Mutating a nanobody against citrate lyase acyl carrier protein

The target was the acyl carrier protein of bacterial citrate lyase. The site covered the face and edge of a β-sheet, with an adjoining loop and helix.

Target sequence: MELKKTAVAGTMESSDIMVTVEPRESGGIVLELTSSVMKQYGRRIERVIRETAAELGVEHALICAVDKGALDCTVRARVSAAIFRAAERENITWEVGK

Starting nanobody: QVQLVESGGGLVQAGGSLRLACIASGRTSGIIYMAWFRQAPGKEREFVAAILWRGGATYYGESVKGRFTISRDNAKNTVYLQMNRLKPEDTAVYFCAAIVRLGDGTYYSLAKMFWGQGTQVTVSS

Predicted complex (target, then binder):
């Protein structure tokens, strides 16, 4: 999936994660992560972010994430939303193939 | 290596307004977000508002949506919080925060949240 612009999803509210996705031409997925539970869960949060980006076919991006204790499902949802917003403007829809 | 200094706190009657300011200094080129949090006695620090430093997109906590406005002046490295229709429950110490890129932007970098010392806002009824 080709990214066209910087996009954001989520908030810095308790139990949420704010995710910023910025396009890059090279360098892979660079992750800038801070978390209120960084010591206990930082590696897991990183894994979920990277797996979600890879599943959506993102090869190069800068991802900034500010986590306030989000569940894995919330992390996936916010990363996905940010990526789709960043790729928006090519008439891509959530209903792929229509 | 970012220092944050808040100002503009004080005493105000319910229904009134205040404008907080926060000046960032030091290594400000790595700022990703500026934000406001608040903490009332005996409570956890609560998210109030954030602004994406480049591009200026804004985000608000549910309890302040529609009443508070975050804005920035990038030339002065300053973020503002305009607080309107203040309520007694808005009484808290308001903290400026900066989310700053620590690494060189390669494969993996950390970000860090830096905090100001806080400014007291007291809303009387």
């Amino acid at each position: 999936m080709e990214l066209k612009k910087t996009a954001v999803a989520g908030t810095m509210e308790s139990s949420d994660i704010m995710v910023t996705v910025e396009p890059r031409e090279s360098g892979g997925i660079v992750l800038e992560l801070t978390s209120s539970v960084m010591k206990q869960y930082g590696r897991r949060i990183e894994r979920v972010i990277r797996e979600t980006a890879a599943e959506l076919g993102v090869e190069h991006a800068l991802i900034c994430a500010v986590d306030k204790g989000a569940l894995d499902c919330t992390v996936r949802a916010r990363v996905s939303a940010a990526i789709f917003r960043a790729a928006e403007r090519e008439n891509i829809t959530w209903e792929v193939g229509k | 290596q970012v220092q944050l200094v808040e100002s503009g706190g004080g005493l105000v009657q319910a229904g009134g307004s205040l404008r907080l300011a926060c000046i960032a200094s030091g290594r400000t080129s790595g700022i990703i977000y500026m934000a406001w949090f608040r903490q009332a006695p005996g409570k956890e620090r609560e998210f109030v508002a954030a602004i994406l430093w480049r591009g200026g997109a804004t985000y608000y906590g549910e309890s302040v949506k529609g009443r508070f406005t975050i804005s920035r002046d990038n030339a002065k490295n300053t973020v503002y919080l305009q607080m309107n229709r203040l309520k007694p429950e808005d009484t808290a110490v308001y903290f400026c925060a900066a989310i700053v890129r620590l690494g060189d932007g390669t494969y993996y970098s950390l970000a860090k949240m830096f905090w100001g010392q806080g400014t007291q806002v007291t809303v009387s009824s």

All structures and outcomes here were computed, and none rested on a binding measurement. Numbering runs sequentially along each chain, not by an antibody scheme, and residues are the binder's unless assigned to the target.

1. The first design put asparagine in place of Tyr33, valine in place of both Leu52 and Tyr107, and leucine in place of Ile99. Tyr33 had rested on target Met12 and Met18 and hydrogen-bonded to target Thr20, which Leu52 grazed. Ile99 had touched target Met12 and Val66, and Tyr107 target Arg50. The set was predicted to be very harmful. No reliable pose emerged, so contacts could not explain why.

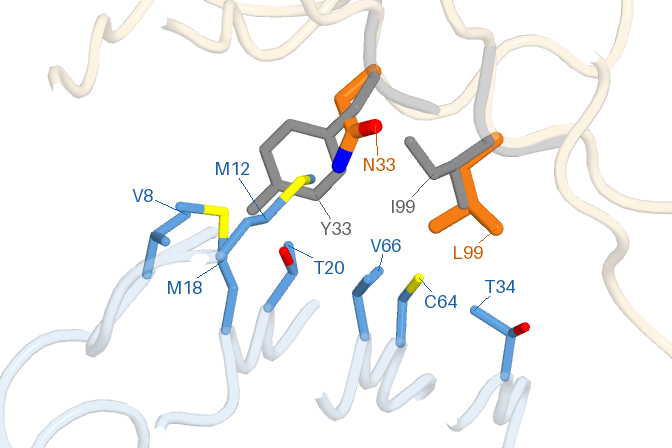
Asparagine at 33 and leucine at 99 are overlaid on the earlier pose near target Met12 and Val66, with old side chains gray, new ones orange and target residues blue. Only one of the repeated predictions is pictured each time, with dashes for its possible hydrogen bonds; only those that persist from model to model count as bonds in the text.

2. Histidine went in place of Tyr33, tyrosine in place of Arg101, leucine in place of Tyr107 and aspartate in place of Ser109. Alongside the two tyrosines' contacts, Arg101 had formed a salt bridge with target Glu32, and Ser109 a backbone hydrogen bond with target Leu31. These mutations were also predicted to be very harmful, leaving the pose uncertain and the cause unresolved.

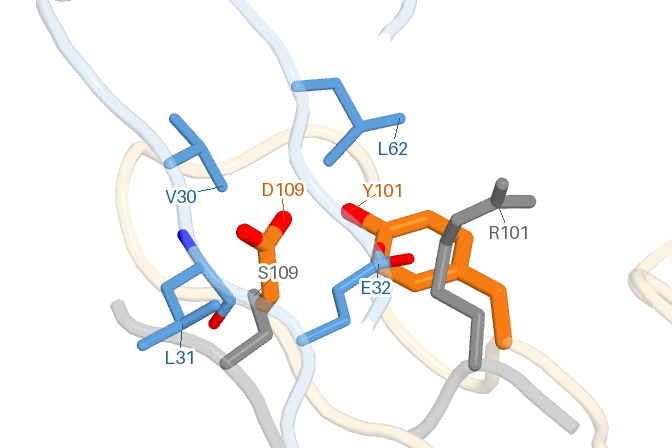
Aspartate at 109 and tyrosine at 101 are overlaid near target Leu31 and Glu32.

3. Next came threonine in place of Ser109, the backbone partner of target Leu31, and proline in place of Leu110, which had brushed target Leu33 and Met38. Predicted to be helpful, the pair gave a new running best. Thr109 made backbone hydrogen bonds to both target Leu31 and Leu33. A β-branched residue followed by proline may have steadied CDR3 along the sheet's edge, although neither mutation was tested alone.

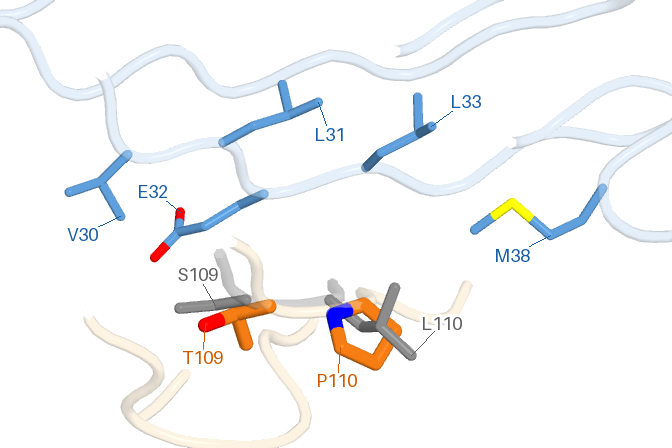
Threonine at 109 and proline at 110 appear with target Leu31, Leu33 and Met38.

4. This design carried arginine in place of both Tyr33 and Tyr107. The former had covered target Met12, Met18 and Val66, while the latter engaged target Leu31 and Arg50. The change was predicted to be strongly harmful. The binder shifted, with Arg33 pairing with target Glu32, Arg107 lying against target Glu46, and framework Phe37 and Phe47 leaving target Met12. Possibly the hydrophobic patch could not accommodate a charge at 33.

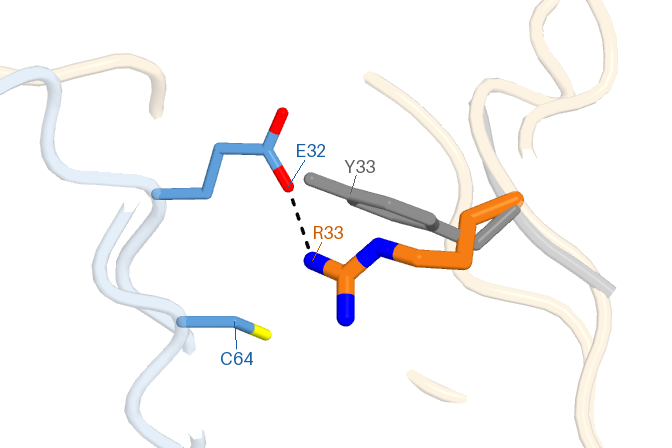
Arginine at 33 appears with target Glu32 and Cys64, the old binder superimposed.

5. Arginine again went in place of Tyr33 and Tyr107, now with aspartate in place of Gly105 and arginine in place of Met113. Gly105 had skimmed target Val30, and Met113 target Met12, Thr34, Val66 and Lys68. The combination was predicted to be very harmful. It yielded no dependable pose, perhaps again reflecting charge near the hydrophobic patch.

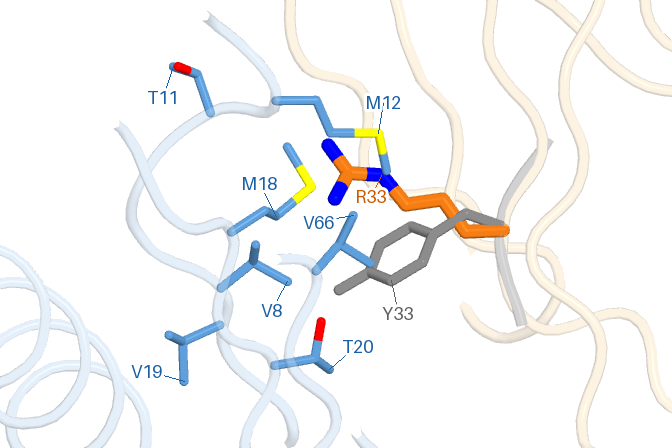
Arginine at 33 is overlaid near target Met12, Met18 and Val66.

6. Isoleucine was put in place of Ala50, serine in place of Tyr108, tryptophan in place of Thr109 and leucine in place of Ala111. Ala50 had touched target Met12, and Tyr108 target Leu31, Leu33 and Glu46, while the other two backbones bonded to the target's edge strand. Together the mutations were predicted to be severely harmful. The binder could not be placed reliably, so crowding and loss of the ring remained guesses.

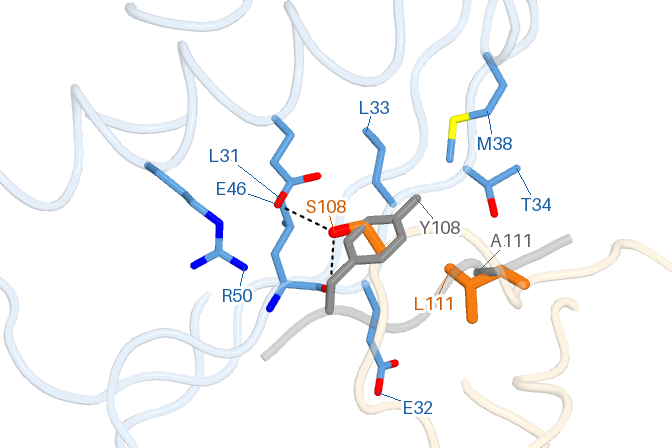
Serine at 108 and leucine at 111 are drawn with target Leu31, Leu33 and Glu46.

7. Tryptophan in place of Tyr107 accompanied asparagine in place of Thr109. Both old residues had bonded to the target's edge strand, and Tyr107 also lay on target Arg50. This was predicted to be harmless but no gain, and the running best stayed. The backbone bonds persisted and Trp107 still covered target Arg50, suggesting that these side chains could vary while the main-chain pairing held.

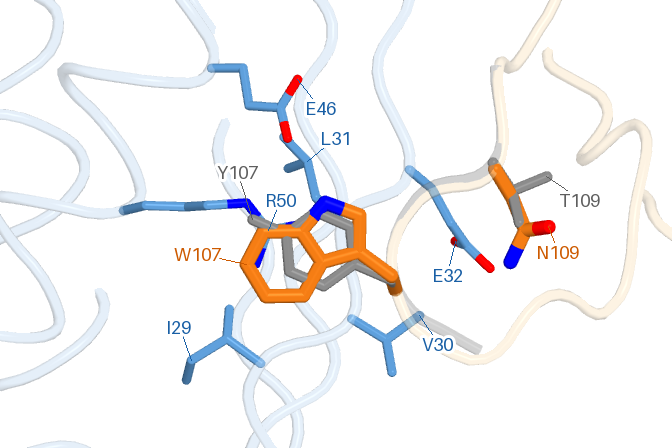
Tryptophan at 107 and asparagine at 109 appear with target Leu31 and Arg50.

8. The next design had asparagine in place of Ile99, lysine in place of Gly105, serine in place of Tyr107 and arginine in place of Tyr108. Ile99 had touched target Met12 and Val66, Gly105 had grazed target Val30, and the tyrosines had spanned the target's edge strand and helix. The set was predicted to be very harmful. No trustworthy pose remained, plausibly because so much nonpolar surface had gone.

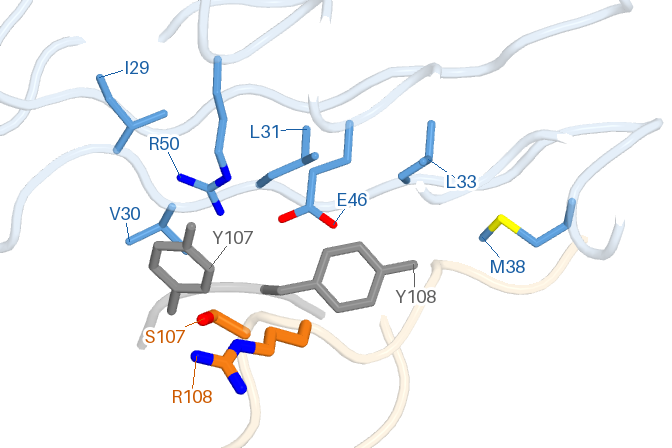
Serine at 107 and arginine at 108 are overlaid near target Leu31, Glu46 and Arg50.

9. In CDR2, methionine went in place of Leu52, which had leaned on target Thr20, and asparagine in place of Tyr59, which had covered target Val8 and Met18. The pair was predicted to be helpful and joined the running best. Met52 kept its predecessor's contact, Asn59 hydrogen-bonded to the backbone of target Gly10, and Ala50 reached target Met18. Tyr33 also gained a bond to the backbone of target Cys64. Together the mutations may have seated the binder more closely.

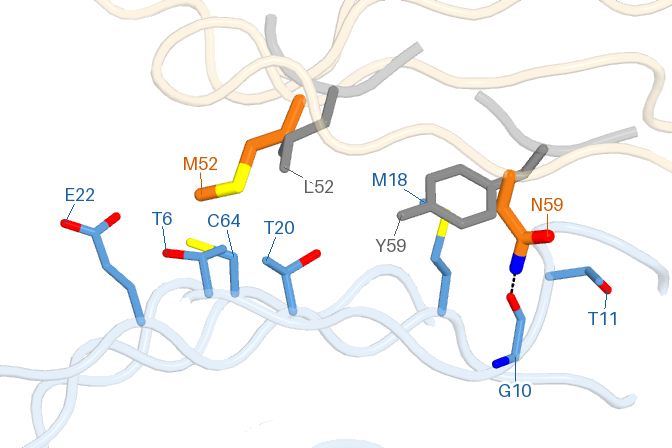
Asparagine at 59 and methionine at 52 are shown with target Gly10, Met18 and Thr20.

10. Threonine in place of Met34 and tyrosine in place of Gly105 altered two residues without lasting target contacts. They were predicted to be harmful. Thr34 stayed off the target and Tyr105 only brushed target Val30, which explained little. Residue 34 usually points into a nanobody's core, so the fold may have suffered.

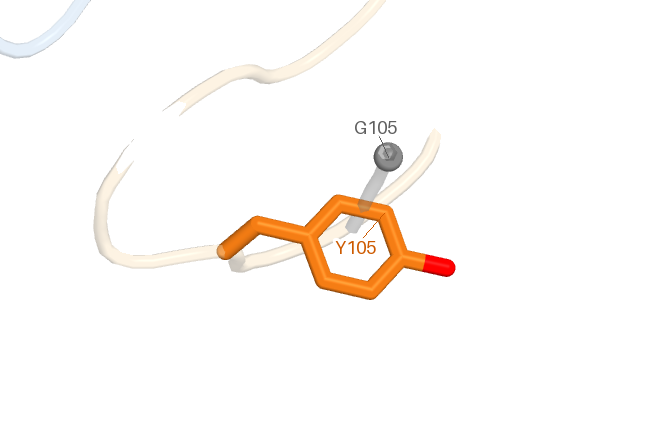
Tyrosine at 105 appears with the old binder superimposed and no target residue near enough to draw.

11. Alanine went in place of Tyr108, and methionine in place of Ala111. The tyrosine had nestled among target Leu31, Leu33, Met38, Gly42 and Glu46, while the Ala111 backbone bonded to target Leu33 and Thr34. The exchange was predicted to be very harmful. Met111 kept those bonds and added packing, but Ala108 hardly reached the target, making the missing ring the likelier cause.

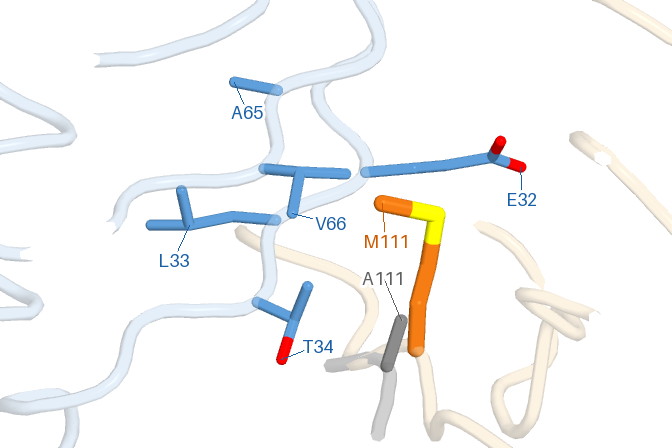
Methionine at 111 is drawn with target Glu32, Leu33 and Thr34.

12. This design took leucine in place of Arg54 and aspartate in place of Tyr107. Arg54 had formed a salt bridge with target Glu22, close to target Arg24, and Tyr107 had lain on target Arg43 and Glu46. The result was predicted to be strongly harmful. Leu54 lost steady contact, and Asp107 paired with target Arg50 but sat near target Glu46. That repulsion, the lost ring or the lost bridge could each have contributed.

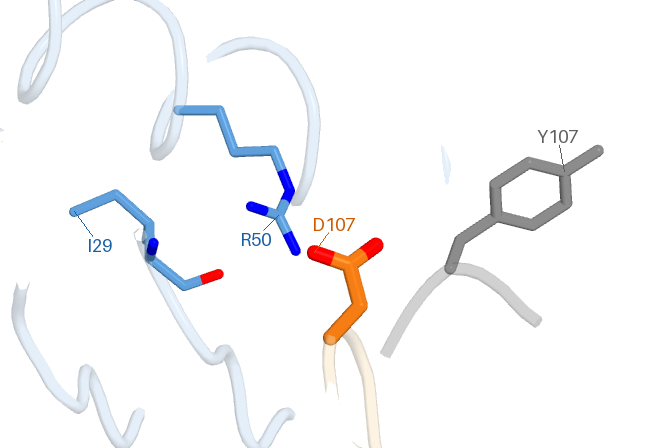
Aspartate at 107 appears with target Ile29 and Arg50, the old binder superimposed.

13. Phenylalanine in place of Tyr33 came with tyrosine in place of Asn59. Tyr33 had covered the hydrophobic patch and hydrogen-bonded to target Thr20 and Cys64, while Asn59 bonded to target Gly10. The two were predicted to be very harmful. With the pose uncertain, removing the hydroxyl at 33 could not be separated from restoring bulk at 59.

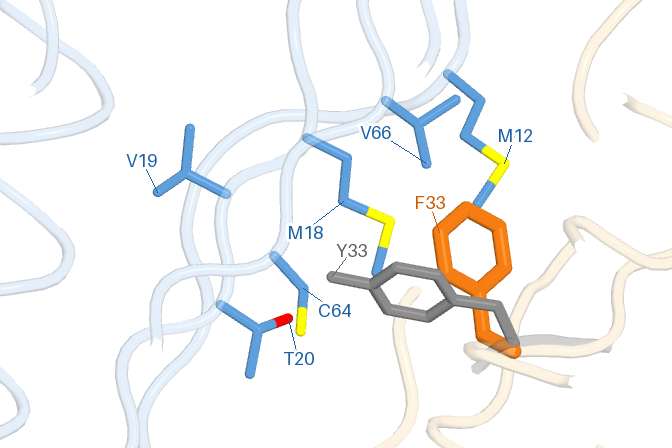
Phenylalanine at 33 is overlaid near target Met12, Thr20 and Cys64.

14. Leucine went in place of both Tyr33 and Pro110, valine in place of Ile99 and tyrosine in place of Gly105. Tyr33 and Ile99 had shared target Met12 and Val66, Pro110 had grazed target Leu33 and Met38, and Gly105 had no regular partner. The set was predicted to be helpful and became the running best. Leu33 rested on target Met12, Leu110 on target Met38, Met52 on target Cys64 and Asn59 on target Val8. Val99 made only light contact, and Tyr105 nothing steady. Smaller side chains at 33 and 99 may have let CDR2 settle in, and the Tyr33 hydrogen bonds were evidently dispensable here.

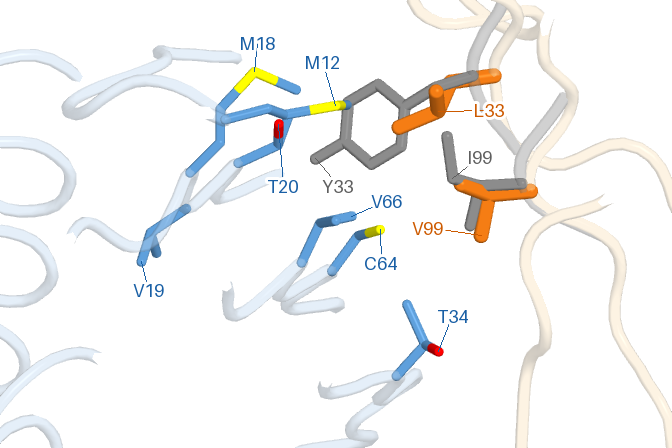
Leucine at 33 and valine at 99 are shown with target Met12, Thr34 and Val66.

15. Aspartate was put in place of Arg54, the partner of target Glu22, and valine in place of Leu110, which had touched target Met38. The pair was predicted to be severely harmful. No reliable pose resulted, though an acid facing target Glu22 and a shorter reach at 110 were both plausible causes.

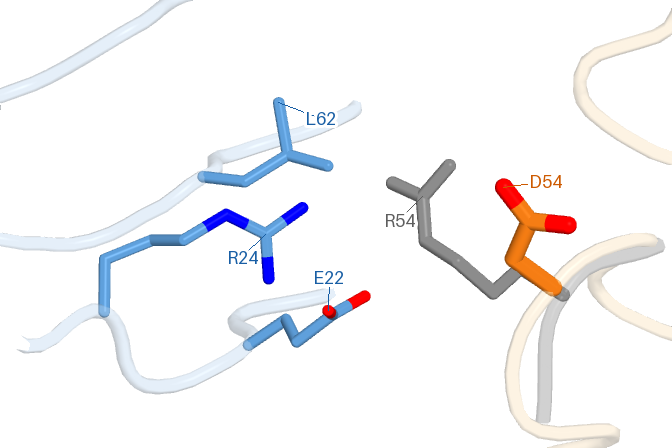
Aspartate at 54 appears with target Glu22 and Arg24.

16. Arginine went in place of Tyr108, and asparagine in place of Leu110. Both old residues had touched target Met38, and the tyrosine also target Leu31, Leu33 and Glu46. This was predicted to be very harmful. Arg108 formed a salt bridge with target Glu46, but Asn110 made only glancing contact and Tyr107 lost its helix packing. The charge pair apparently could not replace hydrophobic burial.

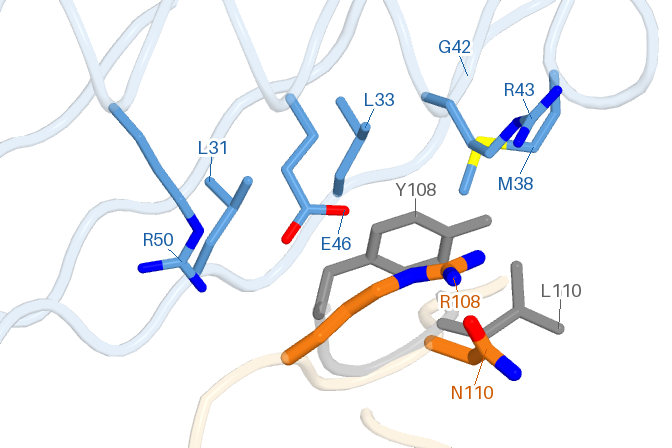
Arginine at 108 and asparagine at 110 are drawn with target Leu33, Met38 and Glu46.

17. Glycine in place of Tyr108 and asparagine in place of Leu110 changed the same two neighbours of target Met38. These too were predicted to be very harmful. Both new residues merely skimmed the target, probably leaving the groove between strand and helix unfilled.

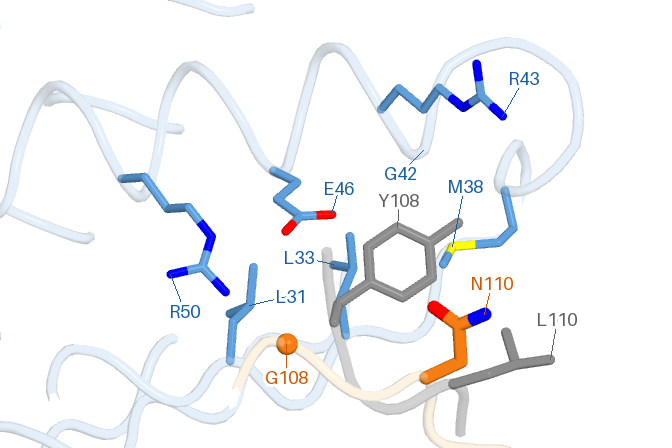
Glycine at 108 and asparagine at 110 appear with target Leu31, Met38 and Glu46.

Design 14 was the overall best, predicted to be far better than the start. It carried Leu33, Met52, Asn59, Val99, Tyr105 and Thr109, with position 110 back to its original leucine.

Final sequence: QVQLVESGGGLVQAGGSLRLACIASGRTSGIILMAWFRQAPGKEREFVAAIMWRGGATNYGESVKGRFTISRDNAKNTVYLQMNRLKPEDTAVYFCAAVVRLGDYTYYTLAKMFWGQGTQVTVSS

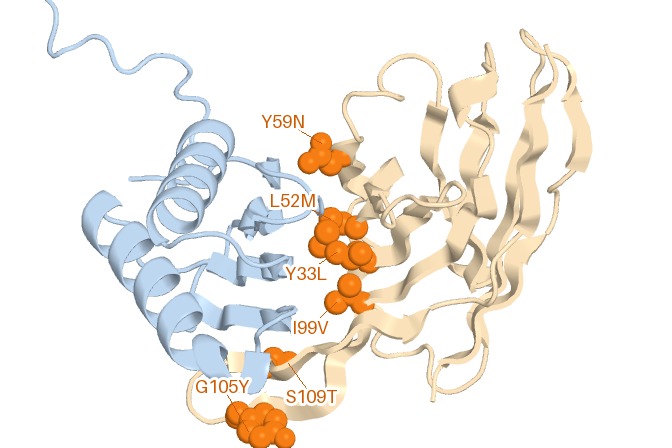
The final complex shows the target in pale blue and the binder in pale orange, with side chains that differ from the start as orange spheres.

The predictions favored a CDR3 whose backbone at 109 and 111 paired with target Leu31 and Leu33, with an aromatic at 107 against the helix, tyrosine at 108 in the groove and leucine at 110 on target Met38. Around target Met12, Met18 and Cys64, they favored nonpolar side chains at 32, 33, 37, 47, 50 and 52. At the rim, they favored asparagine at 59 beside target Gly10, and arginines at 54 and 101 facing target Glu22 and Glu32 respectively. They disfavored arginine at 33, aspartate at 54 or 107, and small or charged replacements for Tyr108, although each of these was tested only alongside other mutations.